# Minibinder design against a putative Enterobacterales exonuclease

The target is a putative exonuclease from Enterobacterales, possibly a single domain of the protein. Its site spans several strands and their neighbouring loops, with helices at the edges.

Target sequence: MKHLMIDLETMDNKPTAASTSIGAVFFNPETGEMGEQFYQRVSLDSCVEHGLTMGASTVRWWMRQDAAARSEILNEDCLDLSLSLANLEAFVTEYSDPSKVQVWGNGAAFDNVILRNAAENAGLVNHYGSSGMTGMSQQLWSCPKILG

Starting binder, 75 residues: DSFFRSFRRFAPLAAGFNAFERIYVFYYLNILMQLEEAKANSGGGENEEAIKKLEKIAEKARENLEKVIKERKKR

Folding the sequences together gives this model.
Amino acid sequence: MKHLMIDLETMDNKPTAASTSIGAVFFNPETGEMGEQFYQRVSLDSCVEHGLTMGASTVRWWMRQDAAARSEILNEDCLDLSLSLANLEAFVTEYSDPSKVQVWGNGAAFDNVILRNAAENAGLVNHYGSSGMTGMSQQLWSCPKILG
Amino acid sequence: DSFFRSFRRFAPLAAGFNAFERIYVFYYLNILMQLEEAKANSGGGENEEAIKKLEKIAEKARENLEKVIKERKKR
Repeated sequence: MKHLMIDLETMDNKPTAASTSIGAVFFNPETGEMGEQFYQRVSLDSCVEHGLTMGASTVRWWMRQDAAARSEILNEDCLDLSLSLANLEAFVTEYSDPSKVQVWGNGAAFDNVILRNAAENAGLVNHYGSSGMTGMSQQLWSCPKILG
Repeated sequence: DSFFRSFRRFAPLAAGFNAFERIYVFYYLNILMQLEEAKANSGGGENEEAIKKLEKIAEKARENLEKVIKERKKR
């Protein structure tokens, strides 16, 4: 069983949030060992063009951050939303069976829902089936397997 | 409290982390929360094995986070 942790930099706190970067890493929840890694900066312009949102409270939160934190969302070395999601799918498919991978996010269904919505708005519906980007999505923050 | 101490240590660093680097912070903090929950709910020997396993996972997660911090300084 493969386990993948995903984290997003977002411009909103809603399911429709624009994401400015995607981080992912395979890991072993029984040992804590980390494996294959993925990072992709995503064009904010392309997210907005696909109908994704920016929230005022999130924008203000970013304005209050240090220059180092802001530089990641301002970095123009990024890819269009569709290509970014295709690269993520290729990464997941290279190292796992997308229909069986267990995906972990920060918070209940937050990252997975945002990624599913982004894929649908970019015209990638059905690439992820009913579970979104990987064919199977599951939140495991309180997963009993970690305890035992 | 190990969770609050770790949160206070790593939260300022996380302000400059990208999404990849934050995975290591969030994972470590999540394991520490699970460890505290397991200790708080310990009513018998069942939790002792789970607690020891979580302690090993936490140690590994901390090591991985420290490697990420070290690699970030090389940028």

Every structure and binding effect described here is computed, not measured. The starting design, which has no reliably modelled pose, is the first running best. Each variant is built on the running best and compared with it. Swaps always name binder residues.

## The second helix and the loop before it

Here Ala15Thr is examined, and predicted binding is essentially unaffected. The new threonine, in a binder loop, only grazes the target's Asp66, probably too little to anchor anything. The swap is dropped.

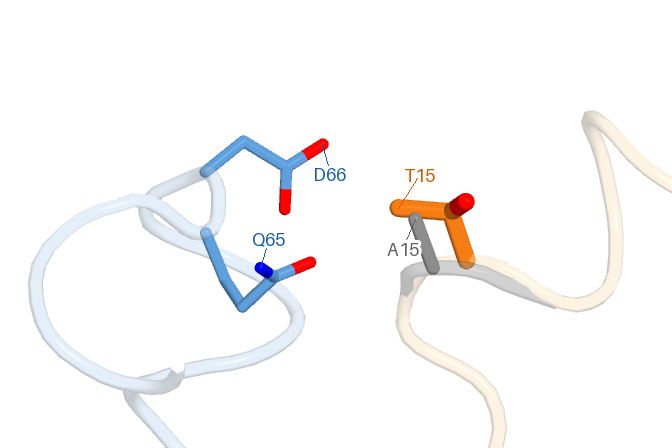
Ala15Thr near target Gln65 and Asp66, with the old side chain gray, the new one orange and target residues blue. Each close-up shows one of several predicted models, with close polar atoms joined by dashes; the text counts only contacts that most of the models share.

Once Ala19Glu+Tyr27His+Gln34Lys is introduced, the modelled interaction weakens. All three swaps add charge or polarity to the binder's second helix, but with no dependable pose before or after, contacts cannot explain the decline. The starting design stays.

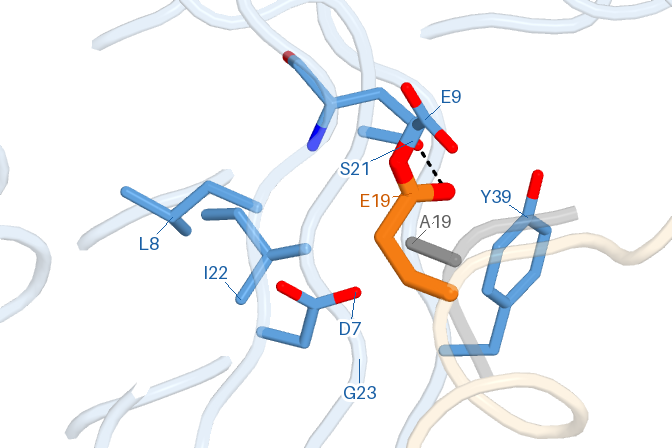
Ala19Glu with target Asp7, Glu9, Ser21 and Tyr39.

For the Arg22Asn+Met33Gln variant, predicted affinity improves. A pose now emerges, with the second helix lying on the target's strands. Binder Asn22 hydrogen-bonds to target Glu9, while binder Gln33 merely brushes target Ser142. A short amide suits a nearby carboxylate, making Asn22 the likelier contributor, though neither swap is tested alone. Both carry forward.

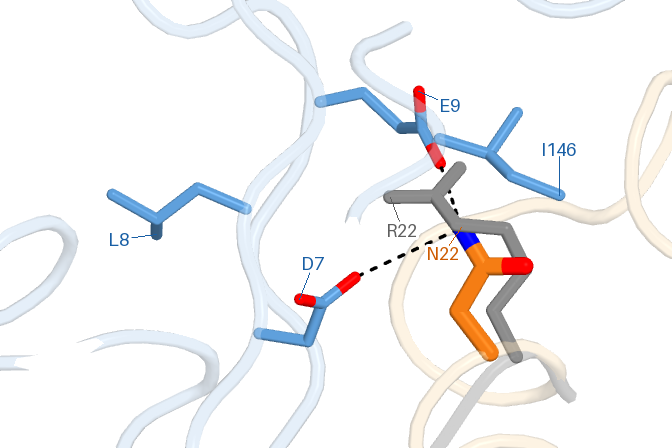
Arg22Asn with target Asp7, Leu8, Glu9 and Ile146.

Phe20Val, placed in the running best, shifts predicted binding unfavorably. The binder's phenylalanine rests on target Val25, Gln37 and Tyr39, and with valine the pose becomes uncertain. At this stage the interface may have too little other support to spare that packing. Phe20 stays.

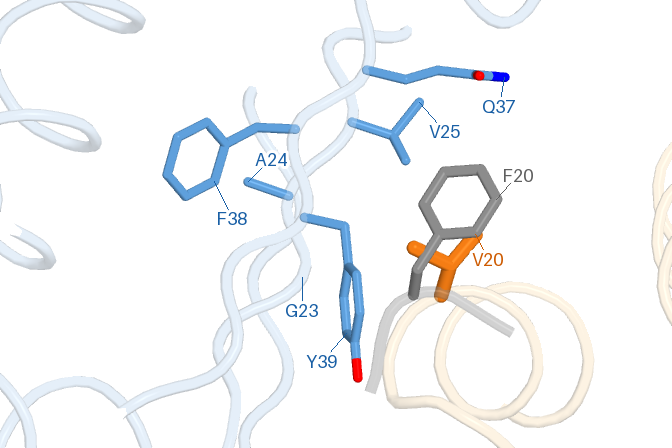
Phe20Val laid onto the earlier design's pose, with target Val25, Gln37 and Tyr39.

## Facing the acidic pair

Ala14Leu+Ala19Ser+Asn22Lys appears detrimental to modelled binding, and the pose is again unresolved. Beforehand, binder Ala14 has no lasting contact, while Ala19 sits against target Asp7, Leu8 and Ile22 and makes a backbone hydrogen bond to Glu9. Lysine also removes the amide that binder Asn22 offers to that glutamate. Like the original arginine, it may fit poorly despite its complementary charge, though the swaps cannot be separated. None is kept.

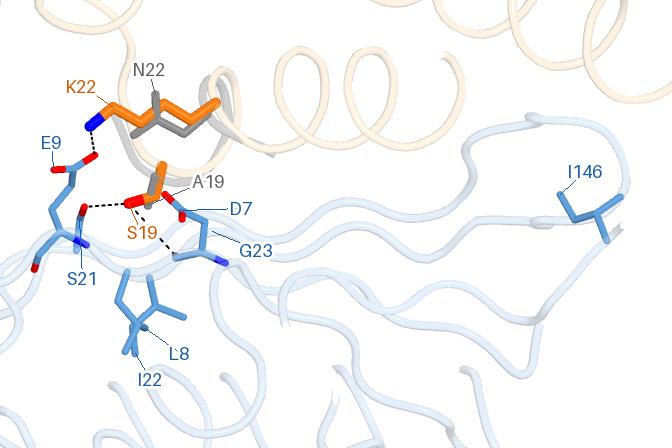
Ala19Ser and Asn22Lys with target Asp7, Glu9, Ser21 and Gly23.

Here Ala14Gln+Ala19Leu+Ile23Trp is examined. Predicted binding is sharply diminished, and no trustworthy pose remains. Binder Ile23 normally nestles across the target's strands, on Met5, Ile6, Asp7, Gly23, Ala24 and Val25. Enlarging it along with the closely packed Ala19 plausibly props the helix off that surface. The variant is discarded.

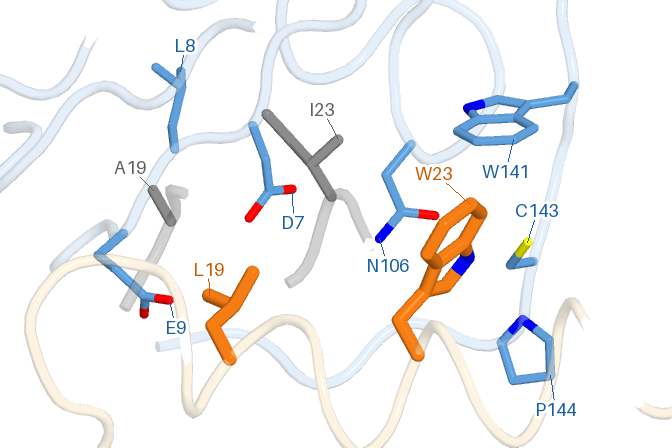
Ile23Trp and Ala19Leu laid onto the earlier design's pose, with target Asp7, Glu9, Asn106 and Trp141.

## The aromatic face of the second helix

Once Asn30Trp is introduced, the computed interaction strengthens. The asparagine only skims target Trp141, Ser142 and Cys143, whereas the indole packs against Trp104, Cys143 and Pro144. A broad ring seems well suited to this nonpolar patch. The pose also moves: binder Tyr27 gains a hydrogen bond to the backbone of target Pro29, binder Lys60 meets target Gly32, and binder Arg75 is no longer near the like-charged target Arg41. These changes may share in the gain, and Trp30 is kept.

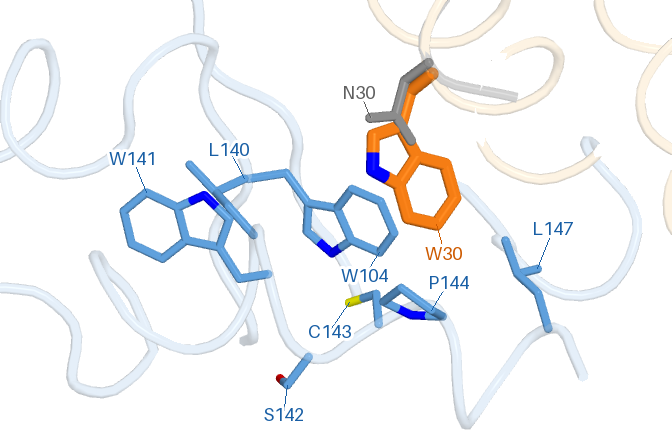
Asn30Trp with target Trp104, Trp141, Cys143 and Pro144.

For the Ala19Ser+Tyr27Phe+Lys53Arg variant, modelled affinity improves. Binder Ser19 stays against target Asp7, trading the backbone bond to Glu9 for hydrogen bonds to Ser21 and the Gly23 backbone. Binder Phe27 loses the tyrosine's hydrogen bond but keeps its packing on target Met5, Phe27, Pro29, Gly32 and Met34, suggesting that the ring matters more than the hydroxyl. In the third helix, binder Arg53 gives up the lysine's faint touch on target Glu30 and Ile146. Credit cannot be assigned, and all three carry forward.

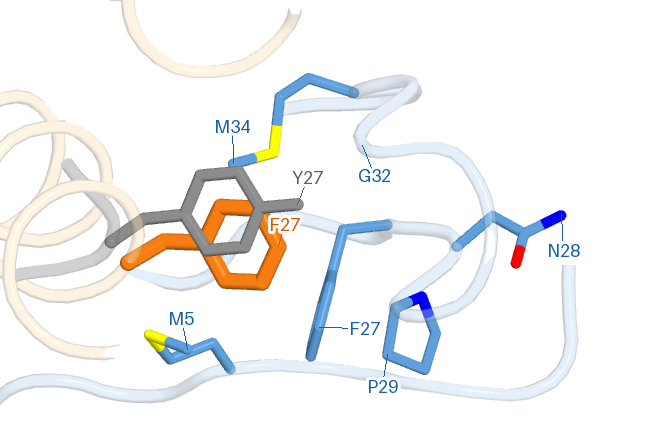
Tyr27Phe with target Met5, Phe27, Pro29, Gly32 and Met34.

Arg9Lys+Phe26Tyr+Leu29Gln+Trp30Tyr, added to the running best, shifts predicted binding favorably. Binder positions 9 and 29 lack steady contacts before and after. As the pose adjusts, binder Tyr26 keeps target Asp7 and exchanges Trp141 for Asn106, polar surroundings that may suit a hydroxyl-bearing ring. Binder Tyr30 also leaves target Trp141 but stays on Trp104, so this patch seems to accept either aromatic. The whole set is adopted.

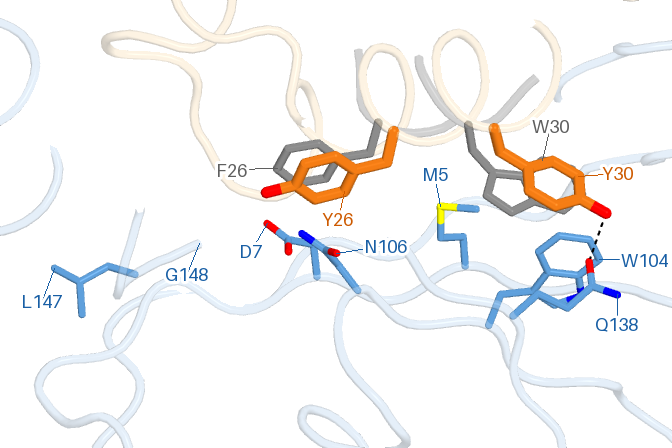
Phe26Tyr and Trp30Tyr with target Asp7, Trp104 and Asn106.

## The flanking helices and the strand surface

Lys60Thr appears inconsequential for predicted binding. In the binder's third helix, lysine lies against target Gly32 and Glu33, and threonine reaches only Gly32. The contact with the acidic residue therefore seems to add little. Lys60 remains.

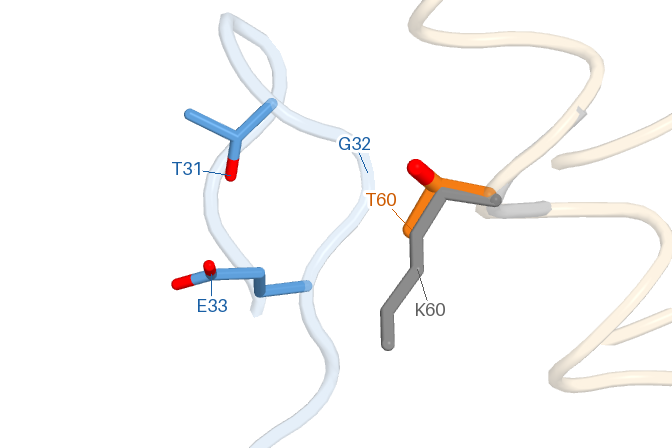
Lys60Thr with target Thr31, Gly32 and Glu33.

Here Ala14Leu is examined alone, and computed binding is about the same. The pose shifts, but neither side chain at this first-helix position holds a contact, so the added hydrophobic surface has no evident partner. Ala14 stays.

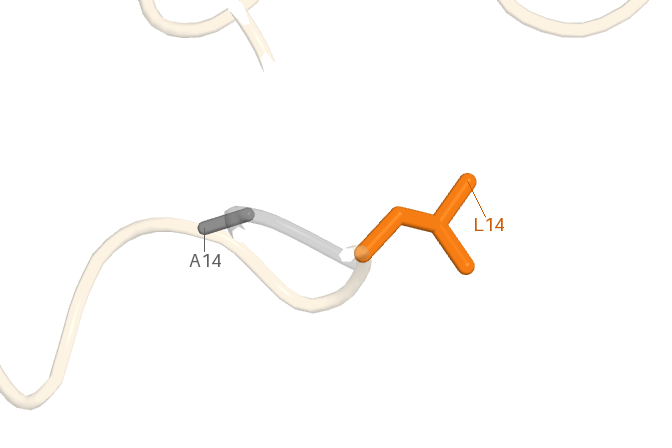
Ala14Leu, with no target residue close enough to draw.

Once Phe7Trp+Ala11Arg+Asn18Ser+Tyr24His is introduced, the predicted interaction weakens greatly. Binder Trp7 gains just a glancing contact with target Asn106, and position 11 stays uninvolved. Binder Ser18 loses the asparagine's packing on target Tyr39. Binder His24 keeps target Met34 but loses the tyrosine's contact with Val25 and its hydrogen bond to Gln37. The pose moves, and binder Ser19 lets go of the target's Gly23 backbone. The shorter side chains at 18 and 24 are plausible causes, though neither is isolated. Nothing is carried forward.

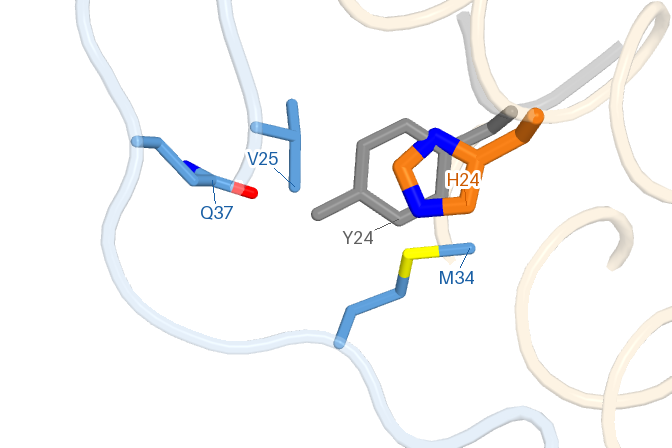
Tyr24His with target Val25, Met34 and Gln37.

For the Phe4Tyr variant, predicted affinity holds steady. Neither ring in the binder's first helix engages the target consistently, so the hydroxyl has no apparent role. Phe4 is retained.

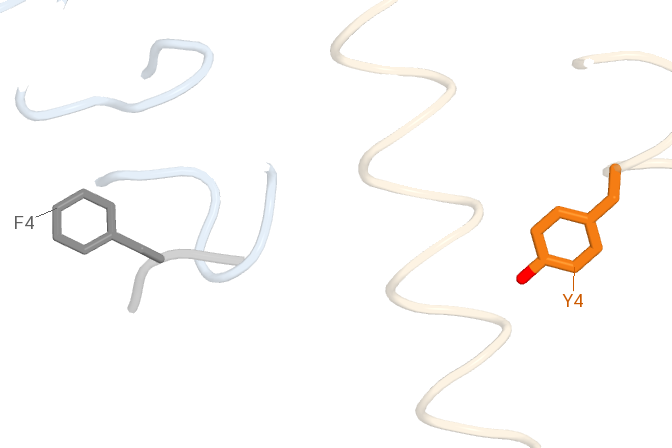
Phe4Tyr with the old binder laid onto the new pose and no target residue close enough to draw.

Ser19Ala, placed in the running best, leaves modelled binding roughly where it was. The pose shifts, and alanine preserves the packing on target Asp7 and Leu8 while losing the hydrogen bonds to Ser21 and the Gly23 backbone. Those bonds may do little more than repay the cost of removing water from a hydroxyl. Small size seems the more important property here. Ser19 stays.

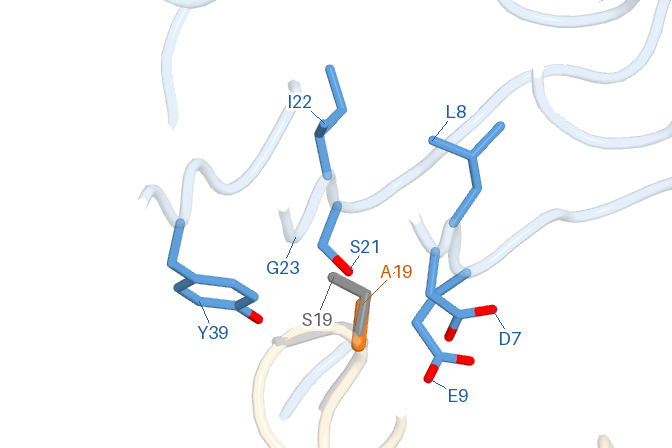
Ser19Ala with target Asp7, Leu8, Ser21 and Gly23.

Phe20Val, tried again in this background, appears beneficial to predicted binding. Valine keeps target Tyr39 and gives up Val25 and Gln37. In the shifted pose, binder Tyr24 packs on target Gln37, while binder Ser19 loses its bond to target Ser21. The same swap hurt earlier. With aromatic support now at binder position 30, the smaller residue may let the helix reseat without coming loose. Val20 is kept.

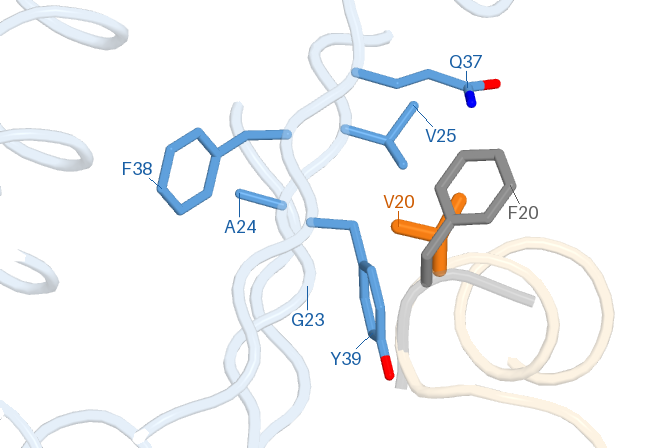
Phe20Val with target Val25, Gln37 and Tyr39.

Here Gly16Lys+Val20Leu+Phe27Leu+Ile31Leu is examined, and predicted binding is greatly diminished. Binder Leu27 still meets target Met5, Phe27 and Met34 but no longer reaches Pro29 or Gly32, and binder Leu31 loses a light touch on Pro29. Binder Lys16 grazes target Asp66, where the flexible glycine grazed Ala68, Ala69 and Glu72. The shifted pose has gains too, as binder Leu20 adds target Gln37 and binder Ser19 regains target Ser21. Losing the ring at 27 is a reasonable suspect, but any of the swaps could contribute. None is adopted.

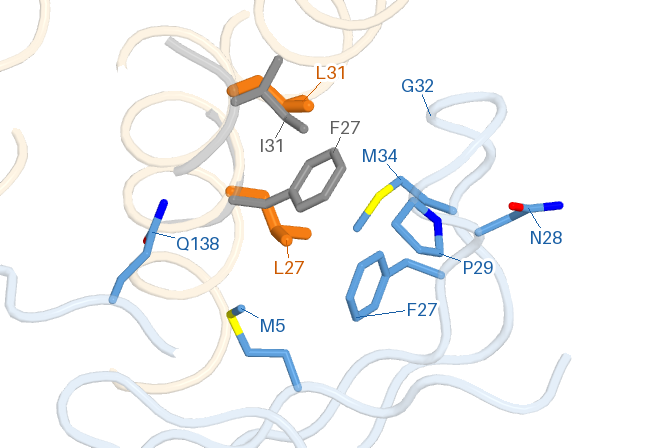
Phe27Leu and Ile31Leu with target Met5, Phe27, Pro29, Gly32 and Met34.

## What the target wants

The best design overall is the later Phe20Val variant, predicted to bind far better than the start and with a confidently modelled interface. It carries Arg9Lys+Ala19Ser+Phe20Val+Arg22Asn+Phe26Tyr+Tyr27Phe+Leu29Gln+Asn30Tyr+Met33Gln.

Together with Lys53Arg in the third helix, these swaps give the final sequence: DSFFRSFRKFAPLAAGFNSVENIYVYFYQYILQQLEEAKANSGGGENEEAIKRLEKIAEKARENLEKVIKERKKR

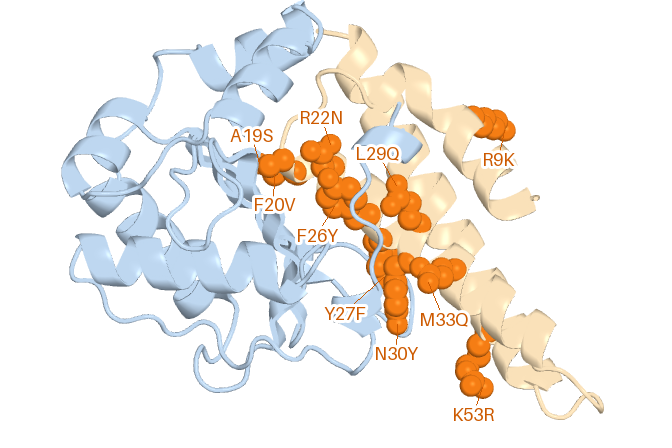
The whole final complex, with the target pale blue, the binder pale orange and side chains that differ from the start as orange spheres.

The predictions favor an interface carried by the binder's second helix. Against the target's strands, they favor serine or alanine at binder position 19, isoleucine at 23, and asparagine at 22 to hydrogen-bond with target Asp7 and Glu9. Binder Asn18 and Val20 cover target Tyr39, although valine is preferred only in the more developed interface.

Aromatics complete the favored face: binder Tyr24 on target Met34 and Gln37, Tyr26 on Asp7 and Asn106, Phe27 between Met5 and the Pro29 loop, and tyrosine or tryptophan at 30 on Trp104. Binder Ile57, Lys60 and Asn64 line the target's loop from Glu30 to Glu33, while binder Phe7 and Gln29 meet target Leu147 and Cys143, respectively.

The swaps tried at binder positions 4, 14, 15 and 60 make little computed difference. The predictions argue against bulk at 19 or 23, a long cation at 22, a shorter residue at 18, and histidine or leucine replacing the rings at 24 and 27, though all of these warnings rest on combined swaps.